The target is the UPF0235 protein Dred_0717, or the part of it represented by this sequence: MFDIKEDQNGVVVKVRVQPRASKNSLAGEMEGALKVRLTAPPVDGAANEACCKFFGELFGVAKSKVEIIAGHTGRNKLVHIQGVTEKQARFILK

The site spans two target helices and nearby loops, with a hydrophobic centre and charged edges. The starting design is a helical minibinder of 66 residues: DKESRQRFFATLVVRFREYVEELHISRPTTFALIAMFLRLAERFGNPVQIEVARDIAREVRERAEQ

A model of the two together, with the target as the first chain:
């Protein structure tokens, strides 16, 4: 089970990004982090943008409501998603 | 209507999983719910949501067939 923390505005999810994938997809969990495959190259701006777009599309929220709050330069990131409850996140991302 | 579309998939998944994971329902009812879940997801979801819905349905179907 991956780590999720709910706050007043949404959820924070611990994410491990796998860049240069064949498609964007959820790839299970590892050590409390949700694994996410992204087609974006392993450069920080592209991977972060792709990550925000992926979660926005998945939850049906605007990309601007998804933010990388930690790990901007690494593959392990903390992602905040506005307008999402912990239950929604666990049921969708499981 | 706009707000409903933005929240549709999350609501659909939560209600689907509540029925199949938190209630004791029969296998025929589970298979009927899977079919309806996929139909709604494919009709109203974006490509990312549809792929995730198919993964969820596969997991639930496999569990029901054990």
């Amino acid at each position: 089970m991956f780590d999720i923390k709910e706050d007043q505005n949404g959820v924070v999810v611990k994410v491990r990004v796998q860049p240069r994938a064949s498609k964007n997809s959820l790839a299970g969990e590892m050590e409390g982090a949700l694994k996410v495959r992204l087609t974006a190259p392993p450069v920080d701006g592209a991977a972060n943008e792709a990550c925000c777009k992926f979660f926005g599309e998945l939850f049906g929220v605007a990309k601007s409501k998804v933010e990388i709050i930690a790990g901007h330069t690494g593959r392990n990131k903390l992602v905040h998603i506005q307008g999402v409850t912990e239950k929604q996140a666990r049921f969708i991302l499981k | 209507d706009k707000e409903s579309r933005q929240r549709f998939f999350a609501t659909l998944v939560v209600r689907f999983r509540e029925y199949v994971e938190e209630l004791h329902i029969s296998r025929p009812t589970t298979f009927a719910l899977i079919a309806m879940f996929l139909r709604l997801a494919e009709r109203f979801g974006n490509p990312v949501q549809i792929e995730v819905a198919r993964d969820i349905a596969r997991e639930v179907r496999e569990r029901a067939e054990q």

All structures here are computed models, and all binding outcomes are predictions drawn from them, not measurements.

Binder helix 1 lies against target K87, Q88, F91 and I92, while helix 3 and the preceding loop meet target L26, F54, E57 and L58. Each trial makes substitutions in the reference, the best binder so far, which is initially the starting design.

Trial 1 combines R17M and E18D in helix 1. R17 rests against target F91 and K94 and hydrogen-bonds to the F91 backbone, while E18 lies along target K87 in a salt bridge. Predicted affinity is lower. M17 still touches F91 but lacks the hydrogen bond, and the shorter D18 keeps its bridge without the packing. Binder E21 and V52 also lose their links to target K94 and L58, respectively, so several losses may contribute.

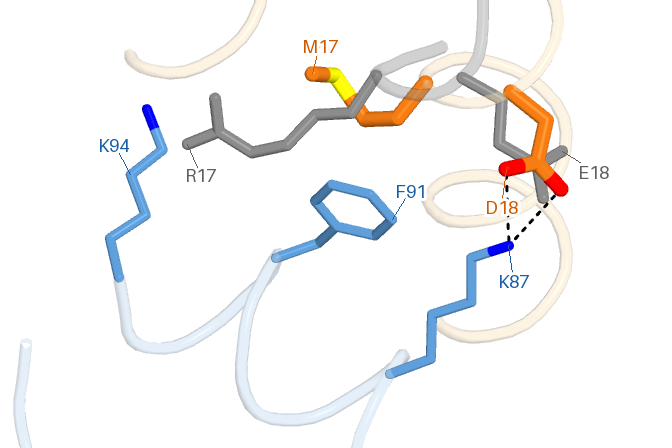
R17M and E18D, with old side chains in gray, new ones in orange, and target K87, F91 and K94 in blue. Only one of the repeated predictions is pictured each time, with dashes for its possible hydrogen bonds; the description keeps to bonds found in a majority of the models.

Trial 2 pairs Q6D with E18D. Q6 grazes target F59 and G60, and E18 pairs with target K87. The variant is predicted to bind worse. D6 settles against G60, while D18 again keeps only the salt bridge. The shorter side chain at 18 is a plausible common cause, though neither trial isolates it.

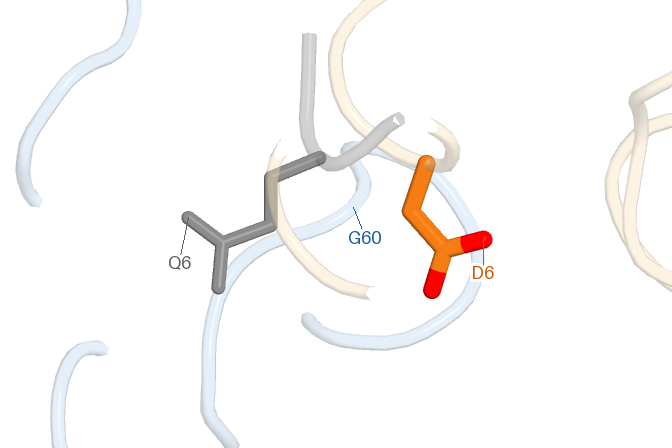
Q6D beside target G60.

Trial 3 makes Q6H and N46W. Q6 has only slight contact, whereas loop residue N46 touches target E57 and hydrogen-bonds to its backbone. The modelled interaction gets much weaker, and no reliable binding pose emerges. Tryptophan may be too bulky for the loop position, but H6 could also contribute.

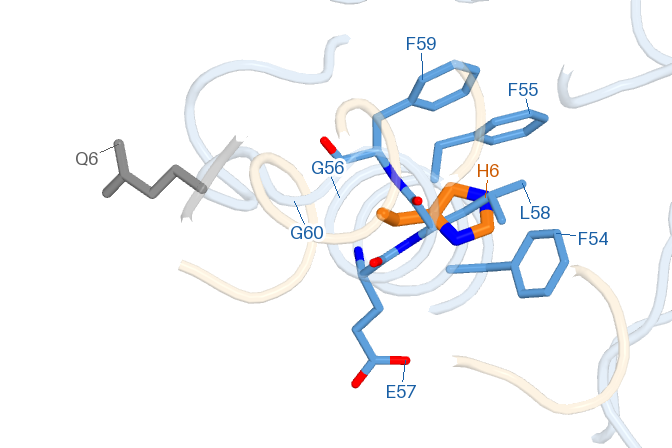
Q6H laid onto the reference pose, near target residues F54 through G60.

Trial 4 tests E22V and V52I. E22 skims target F91, and V52 sits against target L26 and L58. The pair is expected to reduce affinity. V22 has no stable target contact and I52 keeps both partners, so the contacts offer no clear explanation.

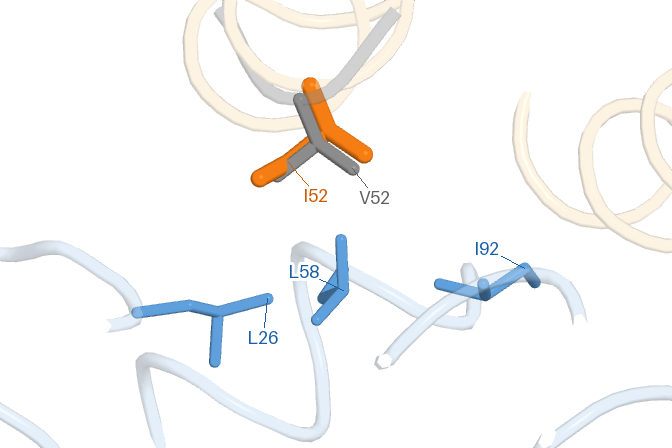
V52I with target L26, L58 and I92.

In trial 5, N46H replaces the asparagine bonded to target E57, and E59P replaces a residue that just reaches target K94. Predicted affinity is far lower, and the binder's placement becomes uncertain. Proline inside helix 3 may break its backbone hydrogen bonding, although the two effects cannot be separated.

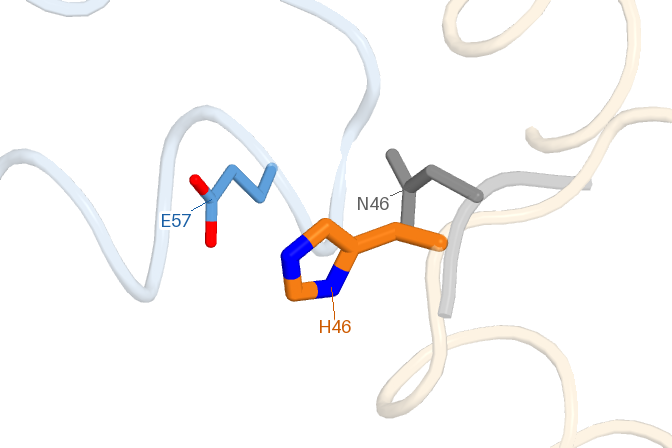
N46H next to target E57.

Trial 6 introduces F9D and E22D. F9 leans on target I92, while E22 only brushes target F91. This design is predicted to bind much worse and has no dependable pose. A charge in place of a hydrophobic contact at position 9 seems the likelier cause, but it is not tested alone.

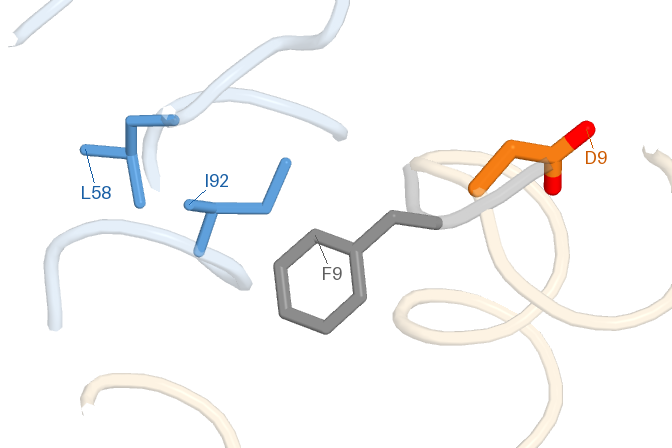
F9D with target L58 and I92.

Trial 7 makes the single substitution V48F, where the valine nestles among target F54, E57 and L58. The modelled interaction is far weaker, with no well-defined complex. The space probably cannot hold an aromatic ring.

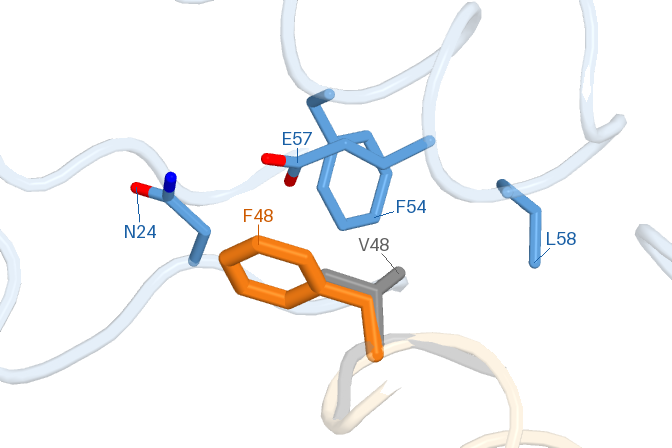
V48F laid onto the reference pose, among target N24, F54, E57 and L58.

Trial 8 combines V48H and V52F, replacing valines that together cover target L26, F54, E57 and L58. Predicted affinity falls sharply, and the pose is again unreliable. Both new side chains are larger, which suggests crowding where helix 3 meets the target.

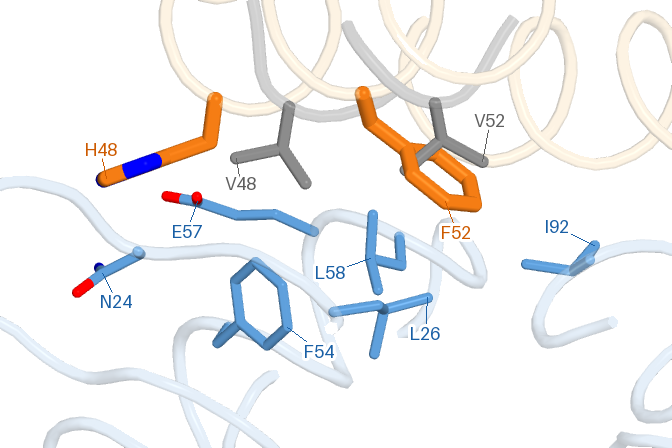
V48H and V52F with target N24, L26, F54, E57, L58 and I92.

Trial 9 tests R17A alone, at the arginine that contacts target F91 and K94. It is expected to reduce affinity greatly, and the binder finds no convincing placement. Alanine is presumably too short to supply either the packing or the hydrogen bond to F91.

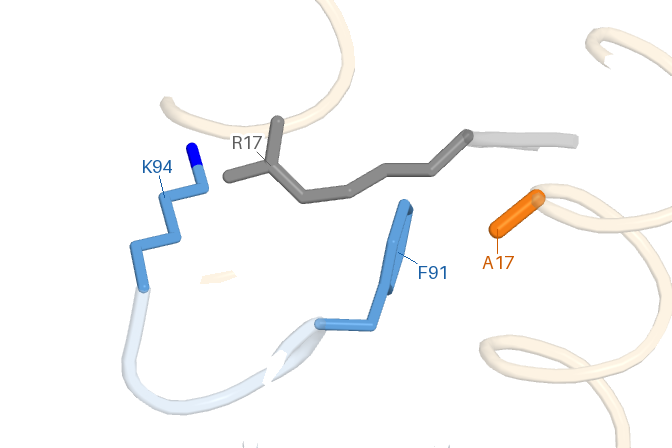
R17A near target F91 and K94.

Trial 10 makes I56N in helix 3, where the isoleucine only lightly touches target F91 and I92. The variant is predicted to bind far worse, with no trustworthy pose. Such slight contacts do not explain the loss; a hydrophobic residue here may support the binder's own fold.

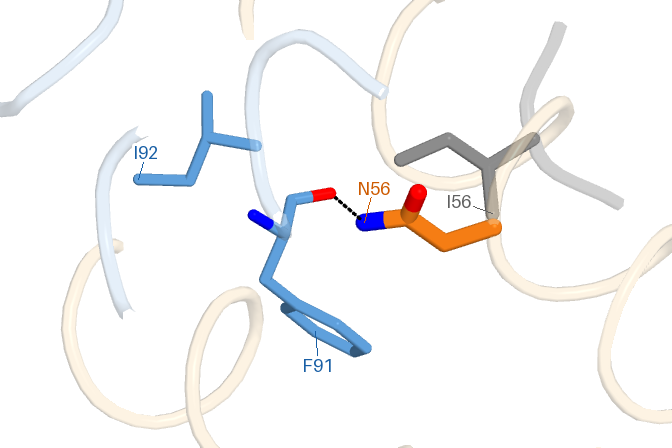
I56N with target F91 and I92.

Trial 11 joins R17G with E21K. R17 hydrogen-bonds to target F91, and E21 forms a salt bridge with target K94. The modelled interaction weakens greatly, leaving the pose unresolved. Losing the arginine may be enough, as with R17A, though glycine could also loosen the helix and K21 could repel K94.

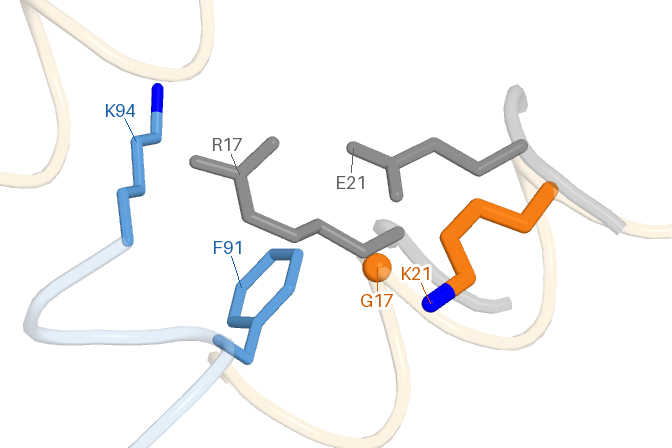
R17G and E21K beside target F91 and K94.

Trial 12 tests Q49R. Q49 lies against target L58 and hydrogen-bonds to the backbones of target E57 and L58. Predicted affinity is much lower, and no arrangement is modelled with confidence. The longer, charged arginine probably cannot reproduce glutamine's close fit.

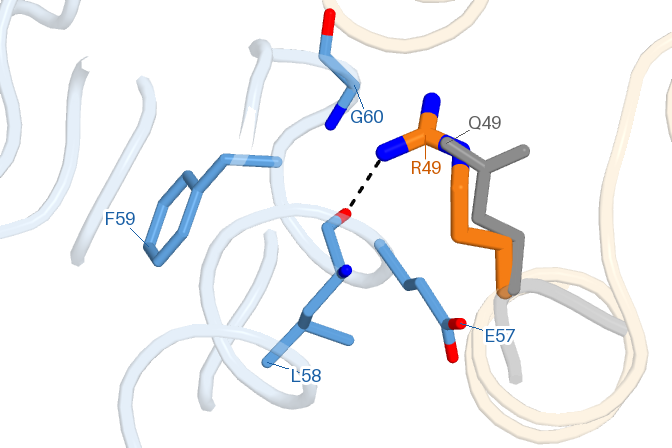
Q49R with target E57, L58, F59 and G60.

Trial 13 makes T29E in helix 2, at a residue with no lasting target contact. The design is predicted to bind better and becomes the reference. E29 has no lasting contact either, so the interface does not explain the gain. An effect on helix stability or overall charge is possible.

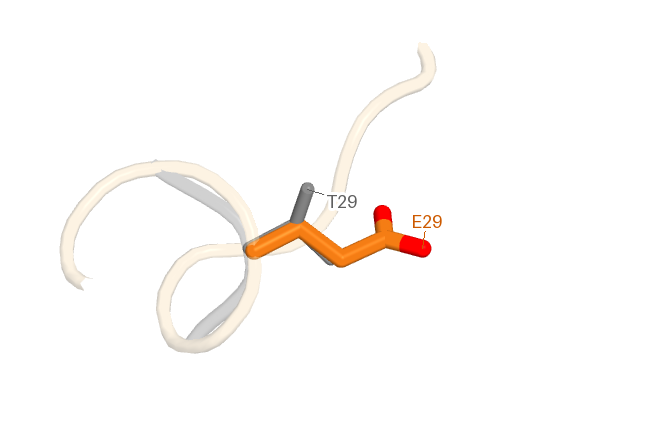
T29E, with no target residue close enough to draw.

Trial 14 applies R17K to this new reference, in which R17 still touches target F91 and bonds to its backbone. The modelled interaction gets weaker. K17 keeps the packing and the charge but loses the hydrogen bond, which suggests that arginine's guanidinium group matters beyond its charge.

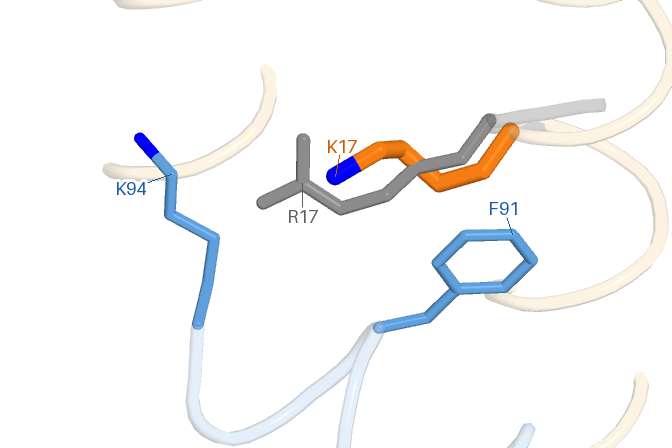
R17K near target F91 and K94.

Trial 15 combines A10P and E51D. A10 touches target Q88, while E51 rests on target K23 in a salt bridge. Predicted affinity is higher, and both substitutions join T29E in the reference. P10 reaches target F59 and I92 as well as Q88, and D51 keeps the bridge without the packing. Proline often disrupts helices, but here its wider hydrophobic contact may outweigh that cost. Neither substitution is tested alone, so the gain belongs to the pair.

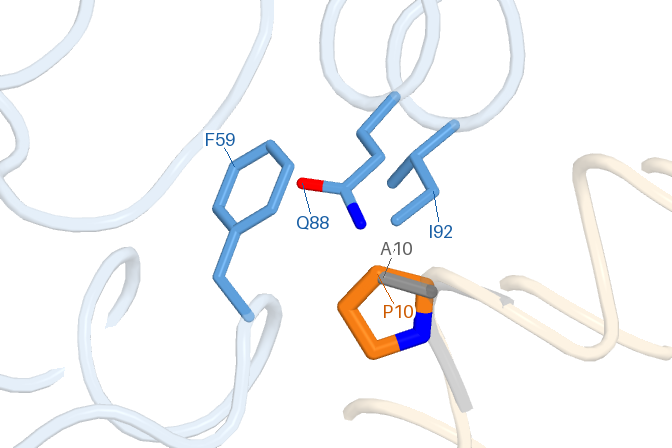
A10P with target F59, Q88 and I92.

Trial 16 reverses a charge with E3R, where E3 makes no consistent target contact. Predicted affinity is about the same, and the reference stands. R3 does not engage the target either, which probably explains the tolerance, although binder R63 now lies near the like-charged target K94.

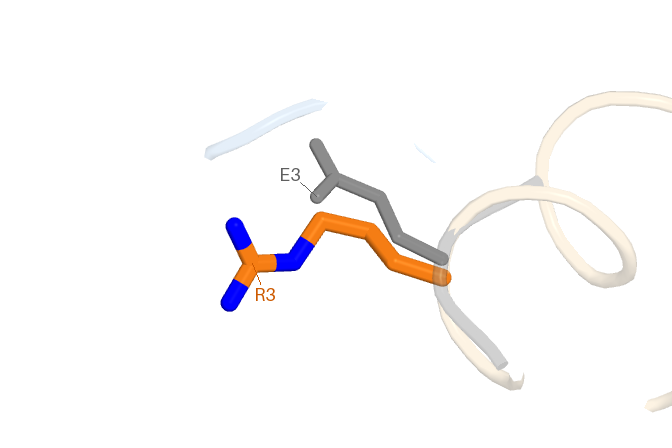
E3R, with no target residue within drawing range.

Trial 17 pairs R7T with N46H. In the reference, R7 rests on target G60 and N46 hydrogen-bonds to the backbone of target E57. The variant is predicted to bind worse. T7 loses its hold on the target, and H46 touches E57 without the hydrogen bond. Either loss could be responsible.

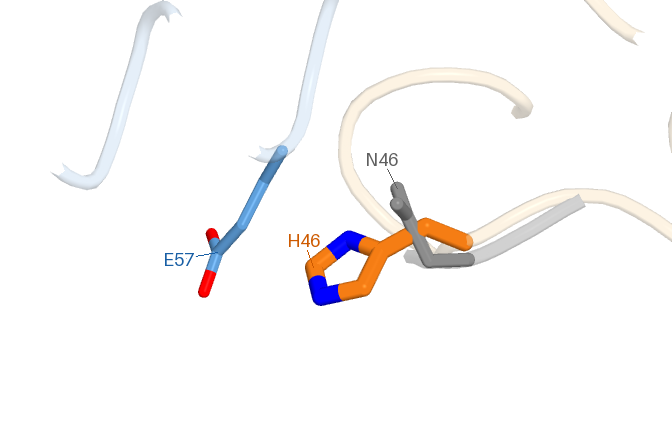
N46H beside target E57.

Trial 18 makes V48T, at the valine contacting target F54, E57 and L58. The modelled interaction is essentially unchanged, so the substitution is not kept. T48 retains those contacts and adds a hydrogen bond to E57. Elsewhere, binder R7 gains a hydrogen bond to the backbone of target G83, and binder D51 loses its bridge to target K23. Threonine resembles valine in shape, so size appears to matter more here than strict hydrophobicity.

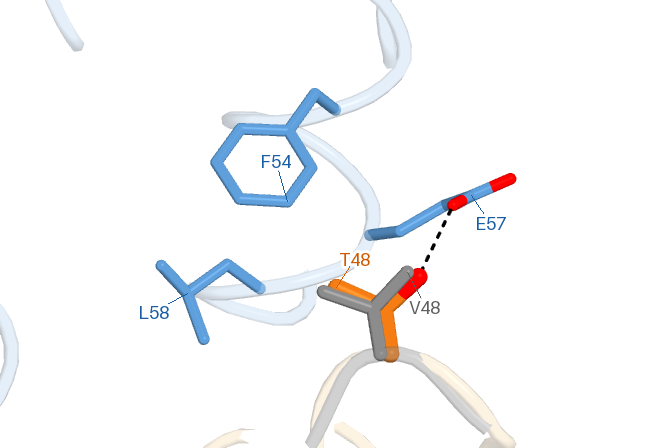
V48T among target F54, E57 and L58.

Trial 19 combines E3R and Y19L, at positions without stable target contacts. The design is predicted to bind about as well as the reference, which stays in place. R3 merely brushes target G60 and L19 remains unengaged, consistent with both being peripheral.

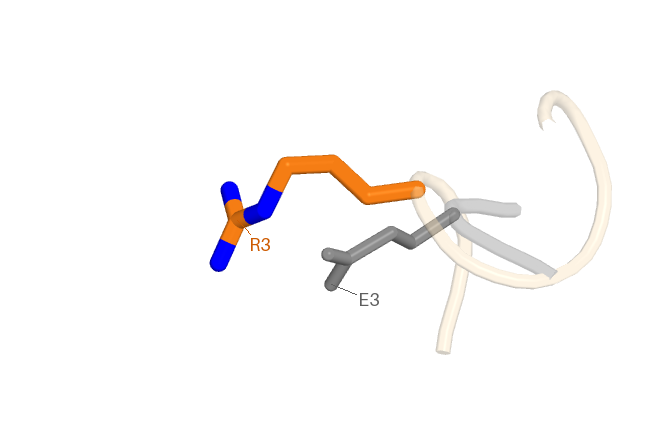
E3R, with no target residue near enough to show.

The best design is that of trial 15, carrying A10P, T29E and E51D. It has a confidently modelled interface and is predicted to bind far better than the starting design.

Its sequence is: DKESRQRFFPTLVVRFREYVEELHISRPETFALIAMFLRLAERFGNPVQIDVARDIAREVRERAEQ

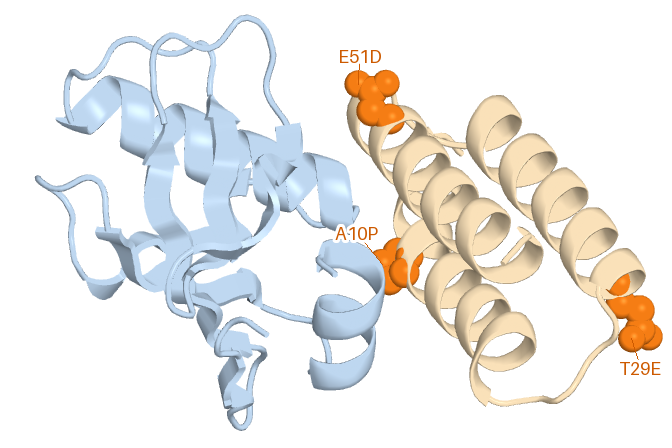
The whole final complex, with the target in pale blue, the binder in pale orange, and the A10P, T29E and E51D side chains as orange spheres.

Against this target, the predictions favor close hydrophobic packing bordered by hydrogen bonds to the target backbone. On binder helix 1, F9, P10, V13 and V14 cover the patch around target F59, Q88, F91 and I92. Position 17 favors arginine, which both touches target F91 and bonds to its backbone, and glutamate at 18 appears to suit target K87. Across the site, binder N46 and Q49 supply amides for the backbone of target E57 and L58. Positions 48 and 52 favor compact, branched side chains: valine or threonine at 48, and valine at 52. An acidic residue at 51 pairs with target K23, and glutamate at 29 is favored despite lacking a stable contact.

The predictions argue against a bulky ring at 48, arginine at 49, asparagine at 56 and replacing R17. Aspartate at 9 or 18, rings at 46 or 52, and proline at 59 also look risky, though they appear only in paired substitutions.